Biochemist: Which surface does this 67-residue minibinder cover on YajD, a putative HNH nuclease from Bacillota?

The target is: MLKSCAYCGGIHKHGQRCPSKPAATKKTTYIDRFRWSRAWKSKRAYIADRDKHLCQVCLRNLHNTQIQYNFIDLEVHHIEPIADAWDKRLDDDNLISLCRYHHELAEKGLITKDKLKNIIRESTPGVLD

The starting binder is: NENENPNETEAEYQRRMLGKGMALLIEMLMDAIARARAAGISPKDSPLVRRIAKDTVIFSKIFLAKQ

Computed backbone of the complex, before any changes:
């Protein structure tokens, strides 16, 4: 009963939500720990090589592309976000290299997940179109 | 290449990726030039060579601005 509600605004009671309790940990999350992992860093580099160090949306002249062979500020994007599909966090078909601009469009849903998956499917070795 | 240097910082990683991207673009340009010559086309008249060269010039300016 005594206080210790690190979560509650009044008398802090242990284990109860309070205004001071962060709705999500703002310091270190399981996603942050994953992004620090050797498994992610190794996969990220592999995907960059797979994608030839080019933004895959720019390469196809899609979505207001200014530079077709764009290798500036590339990020490896999770098509299904880590939070929504933890089991796919290292799946090659869930990962695609995008420049900052197209990465932002993908996060806003202005480039659909299905479109990104199709891009990767078409570029999979052995698929010639 | 390998995932050597597990202590690589994010800045070092981004510079390494930038260097790989530049090297690959140069290889693509050289290959496009060779293909144009094999087809009897002057490289400056090849649409592929012109497109890659244009992007290479733009990249050089962006790369220098990010130093």
């Amino acid at each position: 009963m005594l206080k210790s509600c690190a979560y509650c605004g009044g008398i802090h009671k242990h284990g109860q939500r309070c205004p001071s309790k962060p709705a999500a940990t703002k310091k270190t999350t399981y996603i942050d720990r994953f992004r620090w992992s050797r498994a992610w860093k190794s996969k990220r580099a592999y995907i960059a090589d797979r994608d030839k160090h080019l933004c895959q949306v720019c390469l196809r002249n899609l979505h207001n592309t200014q530079i077709q062979y764009n290798f500036i500020d590339l990020e490896v994007h999770h098509i299904e976000p880590i939070a929504d599909a933890w089991d796919k966090r290292l799946d090659d078909d869930n990962l695609i290299s995008l420049c900052r601009y197209h990465h932002e469009l993908a996060e806003k849903g202005l480039i659909t997940k299905d479109k990104l998956k199709n891009i990767i499917r078409e570029s999979t070795p052995g698929v010639l179109d | 290449n390998e995932n050597e240097n597990p202590n690589e910082t994010e800045a070092e990683y981004q510079r390494r990726m930038l260097g790989k991207g530049m090297a690959l673009l140069i290889e693509m340009l050289m290959d496009a030039i060779a293909r144009a010559r094999a087809a009897g086309i002057s490289p400056k008249d090849s649409p592929l060579v012109r497109r890659i060269a244009k992007d290479t010039v733009i990249f050089s300016k962006i790369f220098l601005a990010k130093q």

Structural biologist: Its two helices lie across a target helix carrying Arg44, the loop at Lys52 and His53, and the loop from Ile67 to Asp73. Every structure and binding effect here is computed by a prediction model, not measured in a laboratory.

Biochemist: The starting binder is our first baseline, and its Leu18 rests against target Phe71. Would the L18E mutant outcompete it?

Structural biologist: Yes, by a large predicted margin, and it becomes the baseline. Glu18 contacts target Phe71 and Ile72 and hydrogen-bonds to the backbone of Asp73. That bond probably outweighs both Asp73's nearby negative charge and the loss of binder Pro6's packing with target Arg38 and binder Lys20's salt bridge to Asp49.

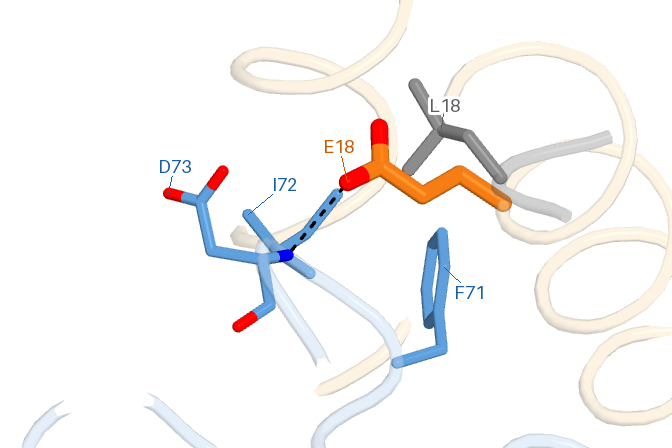
L18E, with the old side chain gray, the new one orange, and target Phe71, Ile72 and Asp73 blue. Dashes in these pictures mark polar contacts in a single prediction; some don't hold up in repeat predictions, and the text doesn't count them.

Biochemist: Binder Gly21, in the first helix, grazes target His53 and Phe71. Does G21I improve recognition of the target?

Structural biologist: No, predicted recognition worsens sharply. The mutant cannot be placed reliably, perhaps because a branched side chain has no room where the helix passes so near the target.

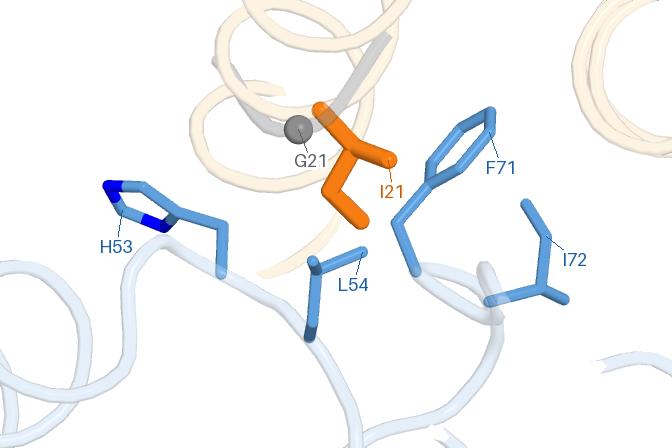
G21I overlaid on the baseline pose, with target His53, Leu54, Phe71 and Ile72.

Biochemist: Binder Pro6, in the opening loop, brushes target Arg38, while binder Met17 lies against His53. Tell me whether P6E/M17I binds better or worse than the baseline.

Structural biologist: Worse, in the prediction. Glu6 gains a salt bridge to Arg38 and binder Phe63 meets target Phe71, but Ile17 only skims target Ala48, His53 and Leu74. Losing methionine's reach may be the cost, though the edits aren't separated.

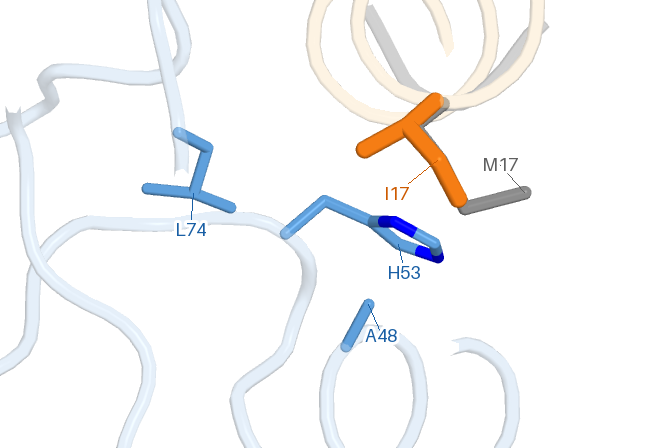
M17I beside target Ala48, His53 and Leu74.

Biochemist: Binder Tyr13 leans on target Arg44, and binder Ser60 just reaches Phe71. Does Y13D/S60P strengthen binding?

Structural biologist: No, modelled binding gets far weaker, with no dependable arrangement of the complex. Aspartate removes an aromatic surface from the first helix and proline could disrupt the second; either might be responsible.

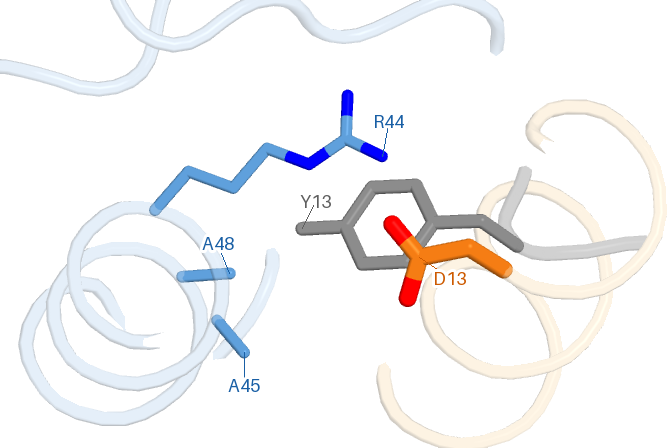
Y13D overlaid on the baseline pose, with target Arg44, Ala45 and Ala48.

Biochemist: Lys66, at the end of the binder's second helix, forms a salt bridge with target Asp73. What's the likely effect of K66R?

Structural biologist: No real change is expected, so lysine stays. Arginine makes the same bridge, suggesting that either positive side chain serves.

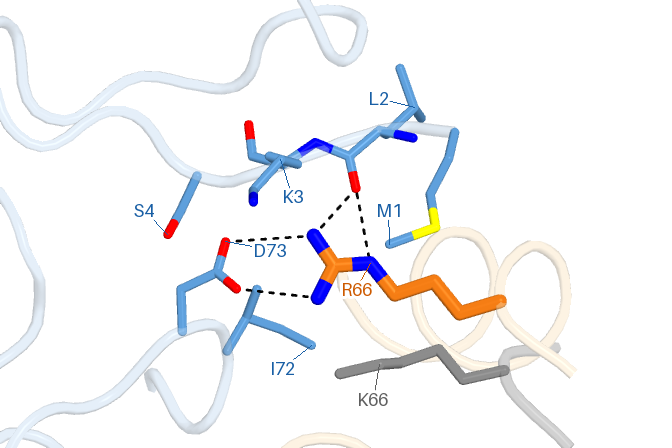
K66R with target Ile72, Asp73 and Met1 through Ser4.

Biochemist: Binder Glu10 pairs with target Arg44, and Glu18 holds the target's Asp73 backbone. Would E10D/E18V outcompete the baseline?

Structural biologist: No, it is predicted to lose heavily. Asp10 keeps the salt bridge, and Val18 still touches target Phe71 and Ile72, but the backbone bond disappears, as does binder Ile62's contact with Ile72. I suspect the missing bond, which new contacts from binder Tyr13 and Arg51 don't offset, though Asp10 may contribute.

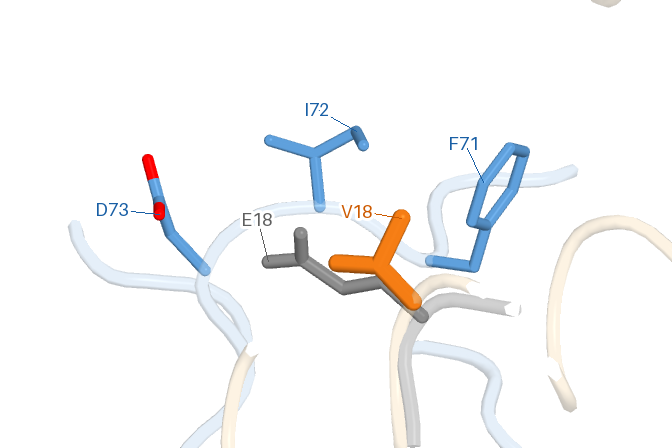
E18V beside target Phe71, Ile72 and Asp73.

Biochemist: Asn3, in the binder's opening loop, has no lasting target contact. Does N3Q improve recognition?

Structural biologist: No, computed recognition is unaffected, and the baseline stands. Gln3 brushes target Arg38 and Lys41, probably too lightly to matter.

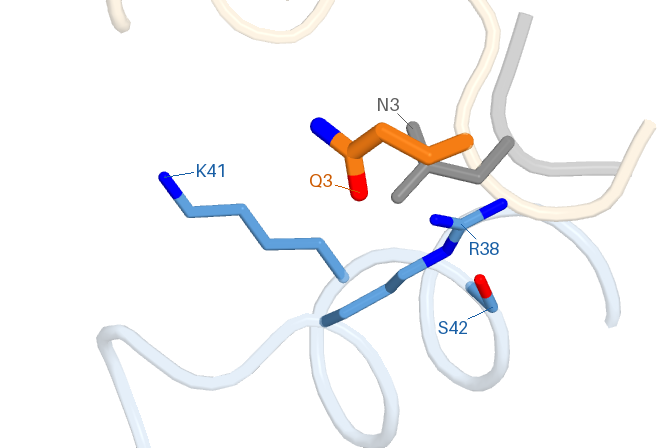
N3Q near target Arg38, Lys41 and Ser42.

Biochemist: Binder Gly21 sits close to target His53 and Phe71. Asp55, on the second helix, contacts target Ile67 and Tyr69 and hydrogen-bonds to the backbone of Gln68 and Tyr69. Does G21M/D55F leave binding better or worse?

Structural biologist: Far worse, as modelled, and no trustworthy placement emerges. Methionine may crowd the interface, as isoleucine seems to, while phenylalanine cannot make aspartate's hydrogen bonds. Their shares are unresolved.

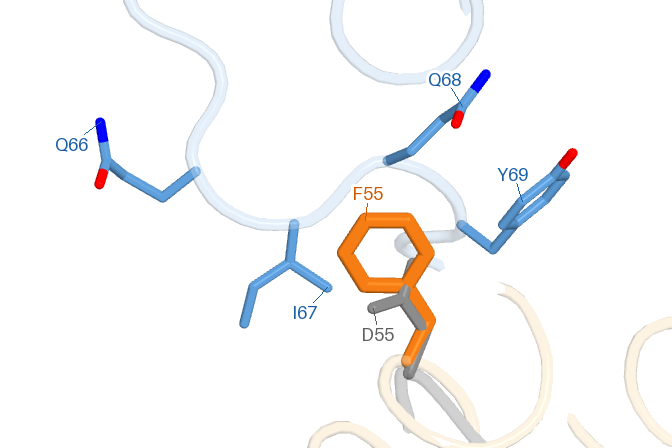
D55F overlaid on the baseline pose, with target Gln66 through Tyr69.

Biochemist: Binder Glu18 engages target Phe71 through Asp73, and binder Lys20 rests on His53. Does E18K/K20L strengthen binding?

Structural biologist: No, predicted binding gets much weaker. Leu20 keeps the His53 contact, but Lys18 loses the backbone bond and only grazes Phe71. Binder Leu25, Ile62 and Lys66 also let go of Phe71, Ile72 and Asp73, respectively. A plausible cause is that lysine's side chain cannot accept a hydrogen bond, though that edit isn't isolated.

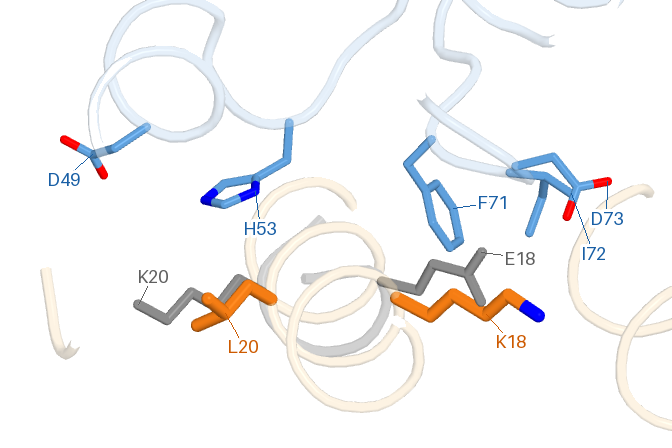
E18K/K20L with target Asp49, His53, Phe71, Ile72 and Asp73.

Biochemist: On the binder's second helix, Thr56 has no persistent partner, while Phe59 lies against target Ile67 and Tyr69 through Ile72. What's the likely effect of T56L/F59H?

Structural biologist: A predicted gain in binding, and both edits join the baseline. His59 hydrogen-bonds to the Tyr69 backbone while still touching Asn70 through Ile72, and binder Arg51 picks up target Gln68. A polar ring may suit this loop's accessible backbone. Leu56 makes no steady contact but could stabilize the helix, so neither edit gets sole credit.

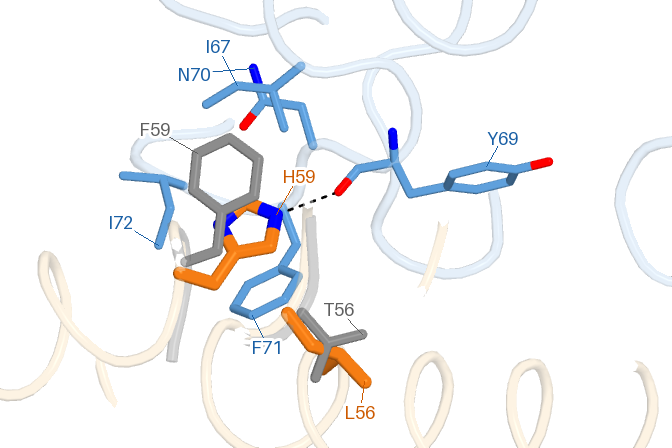
T56L/F59H with target Ile67 and Tyr69 through Ile72.

Biochemist: Asn1, at the binder's tip, makes no consistent target contact. Would N1F outcompete the baseline?

Structural biologist: Plausibly not; the predictions look evenly matched, and asparagine stays. Phe1 finds no partner either, so its ring presumably adds nothing to the interface.

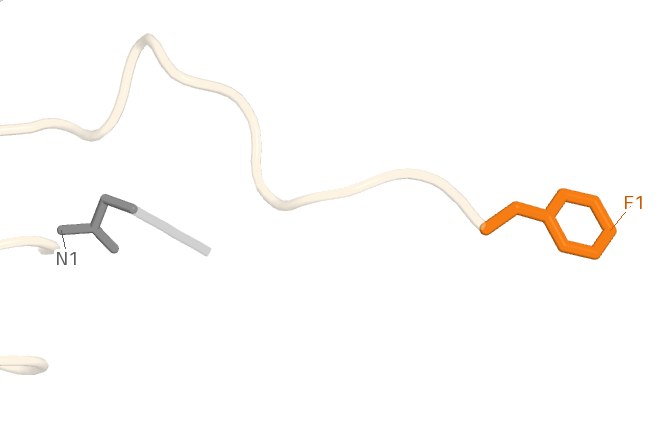
N1F, with the old binder overlaid on the new pose and no target residue near enough to draw.

Biochemist: Binder Arg51, on the second helix, lies along target Gln68 and Tyr69. Does R51Q confer better recognition?

Structural biologist: No, modelled recognition is about the same, so arginine remains. Gln51 touches the same residues, suggesting that this contact needs no positive charge.

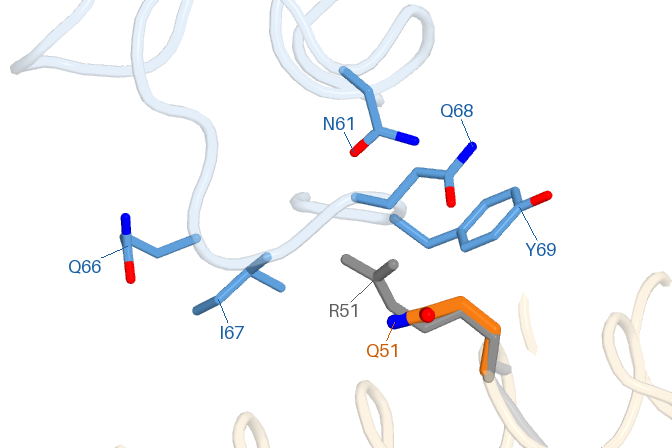
R51Q with target Asn61 and Gln66 through Tyr69.

Biochemist: Neighbouring binder Ile52 presses against target Tyr69. Tell me whether I52M binds better or worse.

Structural biologist: Better, by prediction, and it is carried forward. Met52 still meets Tyr69. Binder His59 trades its Tyr69 backbone bond for one to target Asn70 and gains Ile67, while binder Met17 and Glu18 lose their packing with His53 and Phe71, respectively. Flexible methionine may let the helix settle differently, but the contacts don't clearly explain the gain.

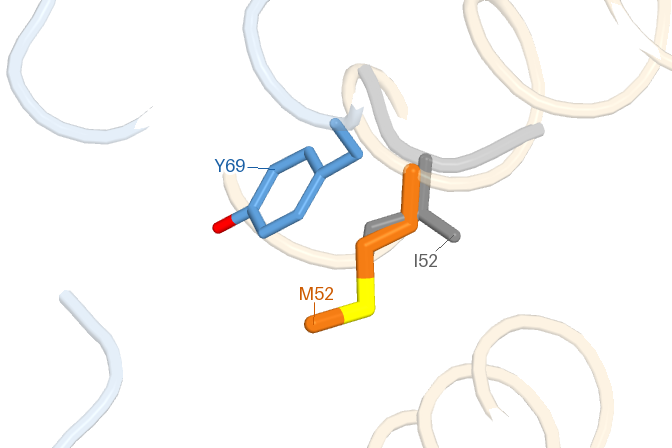
I52M beside target Tyr69.

Biochemist: Binder Asp55 still touches target Ile67 and bonds to the backbone of Gln68 and Tyr69. Does D55V strengthen binding?

Structural biologist: No, computed binding is far weaker. Val55 retains only contact with Tyr69. Binder Arg51 and Ile58 also lose their hold on the loop, although His59 regains its backbone bond. This single edit suggests that aspartate's hydrogen bonds anchor the region.

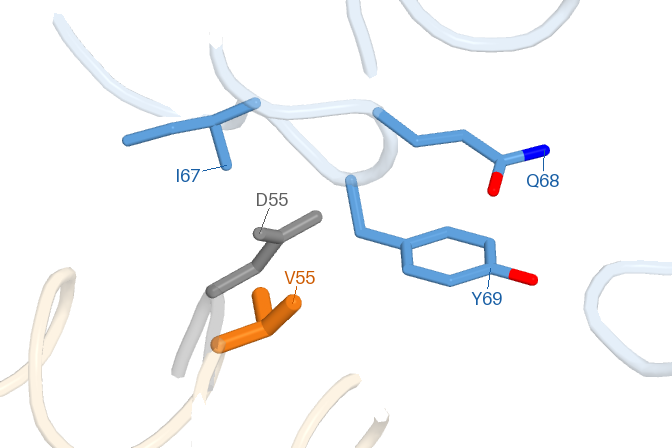
D55V with target Ile67, Gln68 and Tyr69.

Biochemist: Binder Leu25, in the first helix, nestles against target Tyr69 and Phe71. What should we expect from L25P?

Structural biologist: A large predicted loss in binding, with no convincing bound position. Proline lacks the backbone hydrogen that a helix needs and offers less hydrophobic surface, so both shape and packing probably suffer.

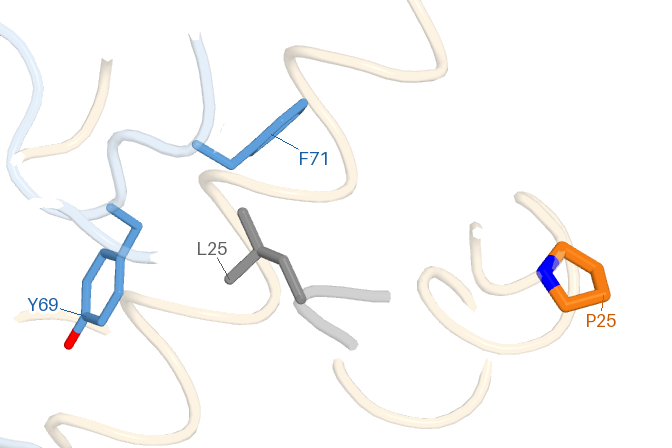
L25P overlaid on the baseline pose, with target Tyr69 and Phe71.

Biochemist: Binder Glu18 bonds to the target backbone at Asp73, and Asp55 does so at Gln68 and Tyr69. Would E18Y/D55L outcompete the baseline?

Structural biologist: No, it is expected to lose by a wide margin. Tyr18 contacts target Phe71 and Ile72, and Leu55 contacts Tyr69, but neither keeps the backbone bonds. Binder Leu25 and Arg51 also slip off Tyr69. Packing apparently cannot replace the carboxylates, consistent with the other mutants at these positions.

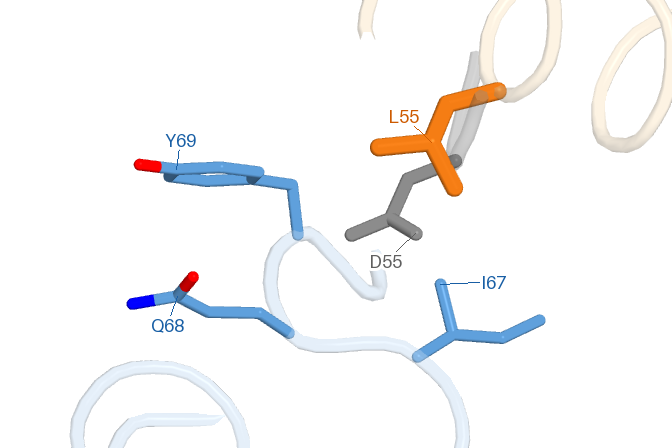
D55L with target Ile67, Gln68 and Tyr69.

Biochemist: Which mutant ranks highest overall?

Structural biologist: L18E/I52M/T56L/F59H, which has a confidently modelled interface and is predicted to bind far better than the start.

Its sequence is: NENENPNETEAEYQRRMEGKGMALLIEMLMDAIARARAAGISPKDSPLVRRMAKDLVIHSKIFLAKQ

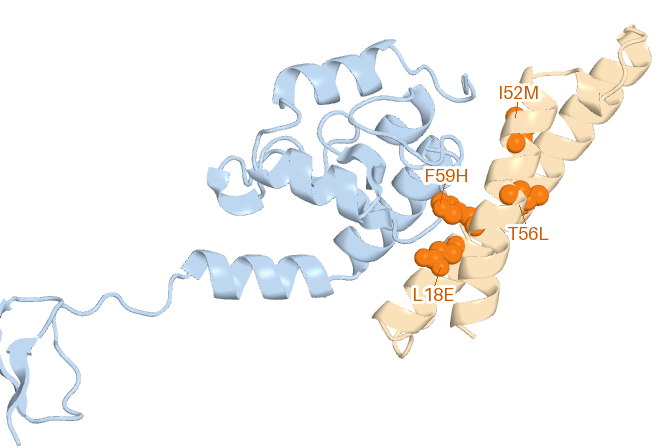
The final complex, with the target pale blue, the binder pale orange and the side chains changed from the start as orange spheres.

Biochemist: So what does this target want from a binder?

Structural biologist: The predictions favor side chains that hydrogen-bond to the backbone of its Ile67 to Asp73 loop, namely the carboxylates of binder Glu18 and Asp55. Around them, hydrophobic Met22, Leu25, Met28 and Met52 cover target Tyr69 and Phe71, while binder Ile58 and Ile62 meet Ile67 and Ile72. Binder His59, favored together with Leu56, combines packing with a polar contact. At the edges, binder Glu10 and Tyr13 engage target Arg44, and lysine or arginine at binder position 66 pairs with Asp73. Binder positions 1, 3 and 51 tolerate the edits tried.

The predictions also favor keeping binder Gly21 small and, less certainly, retaining Met17. They argue against proline within the helices, and against exchanging the carboxylates at 18 and 55 for side chains that offer packing but lose the backbone bonds.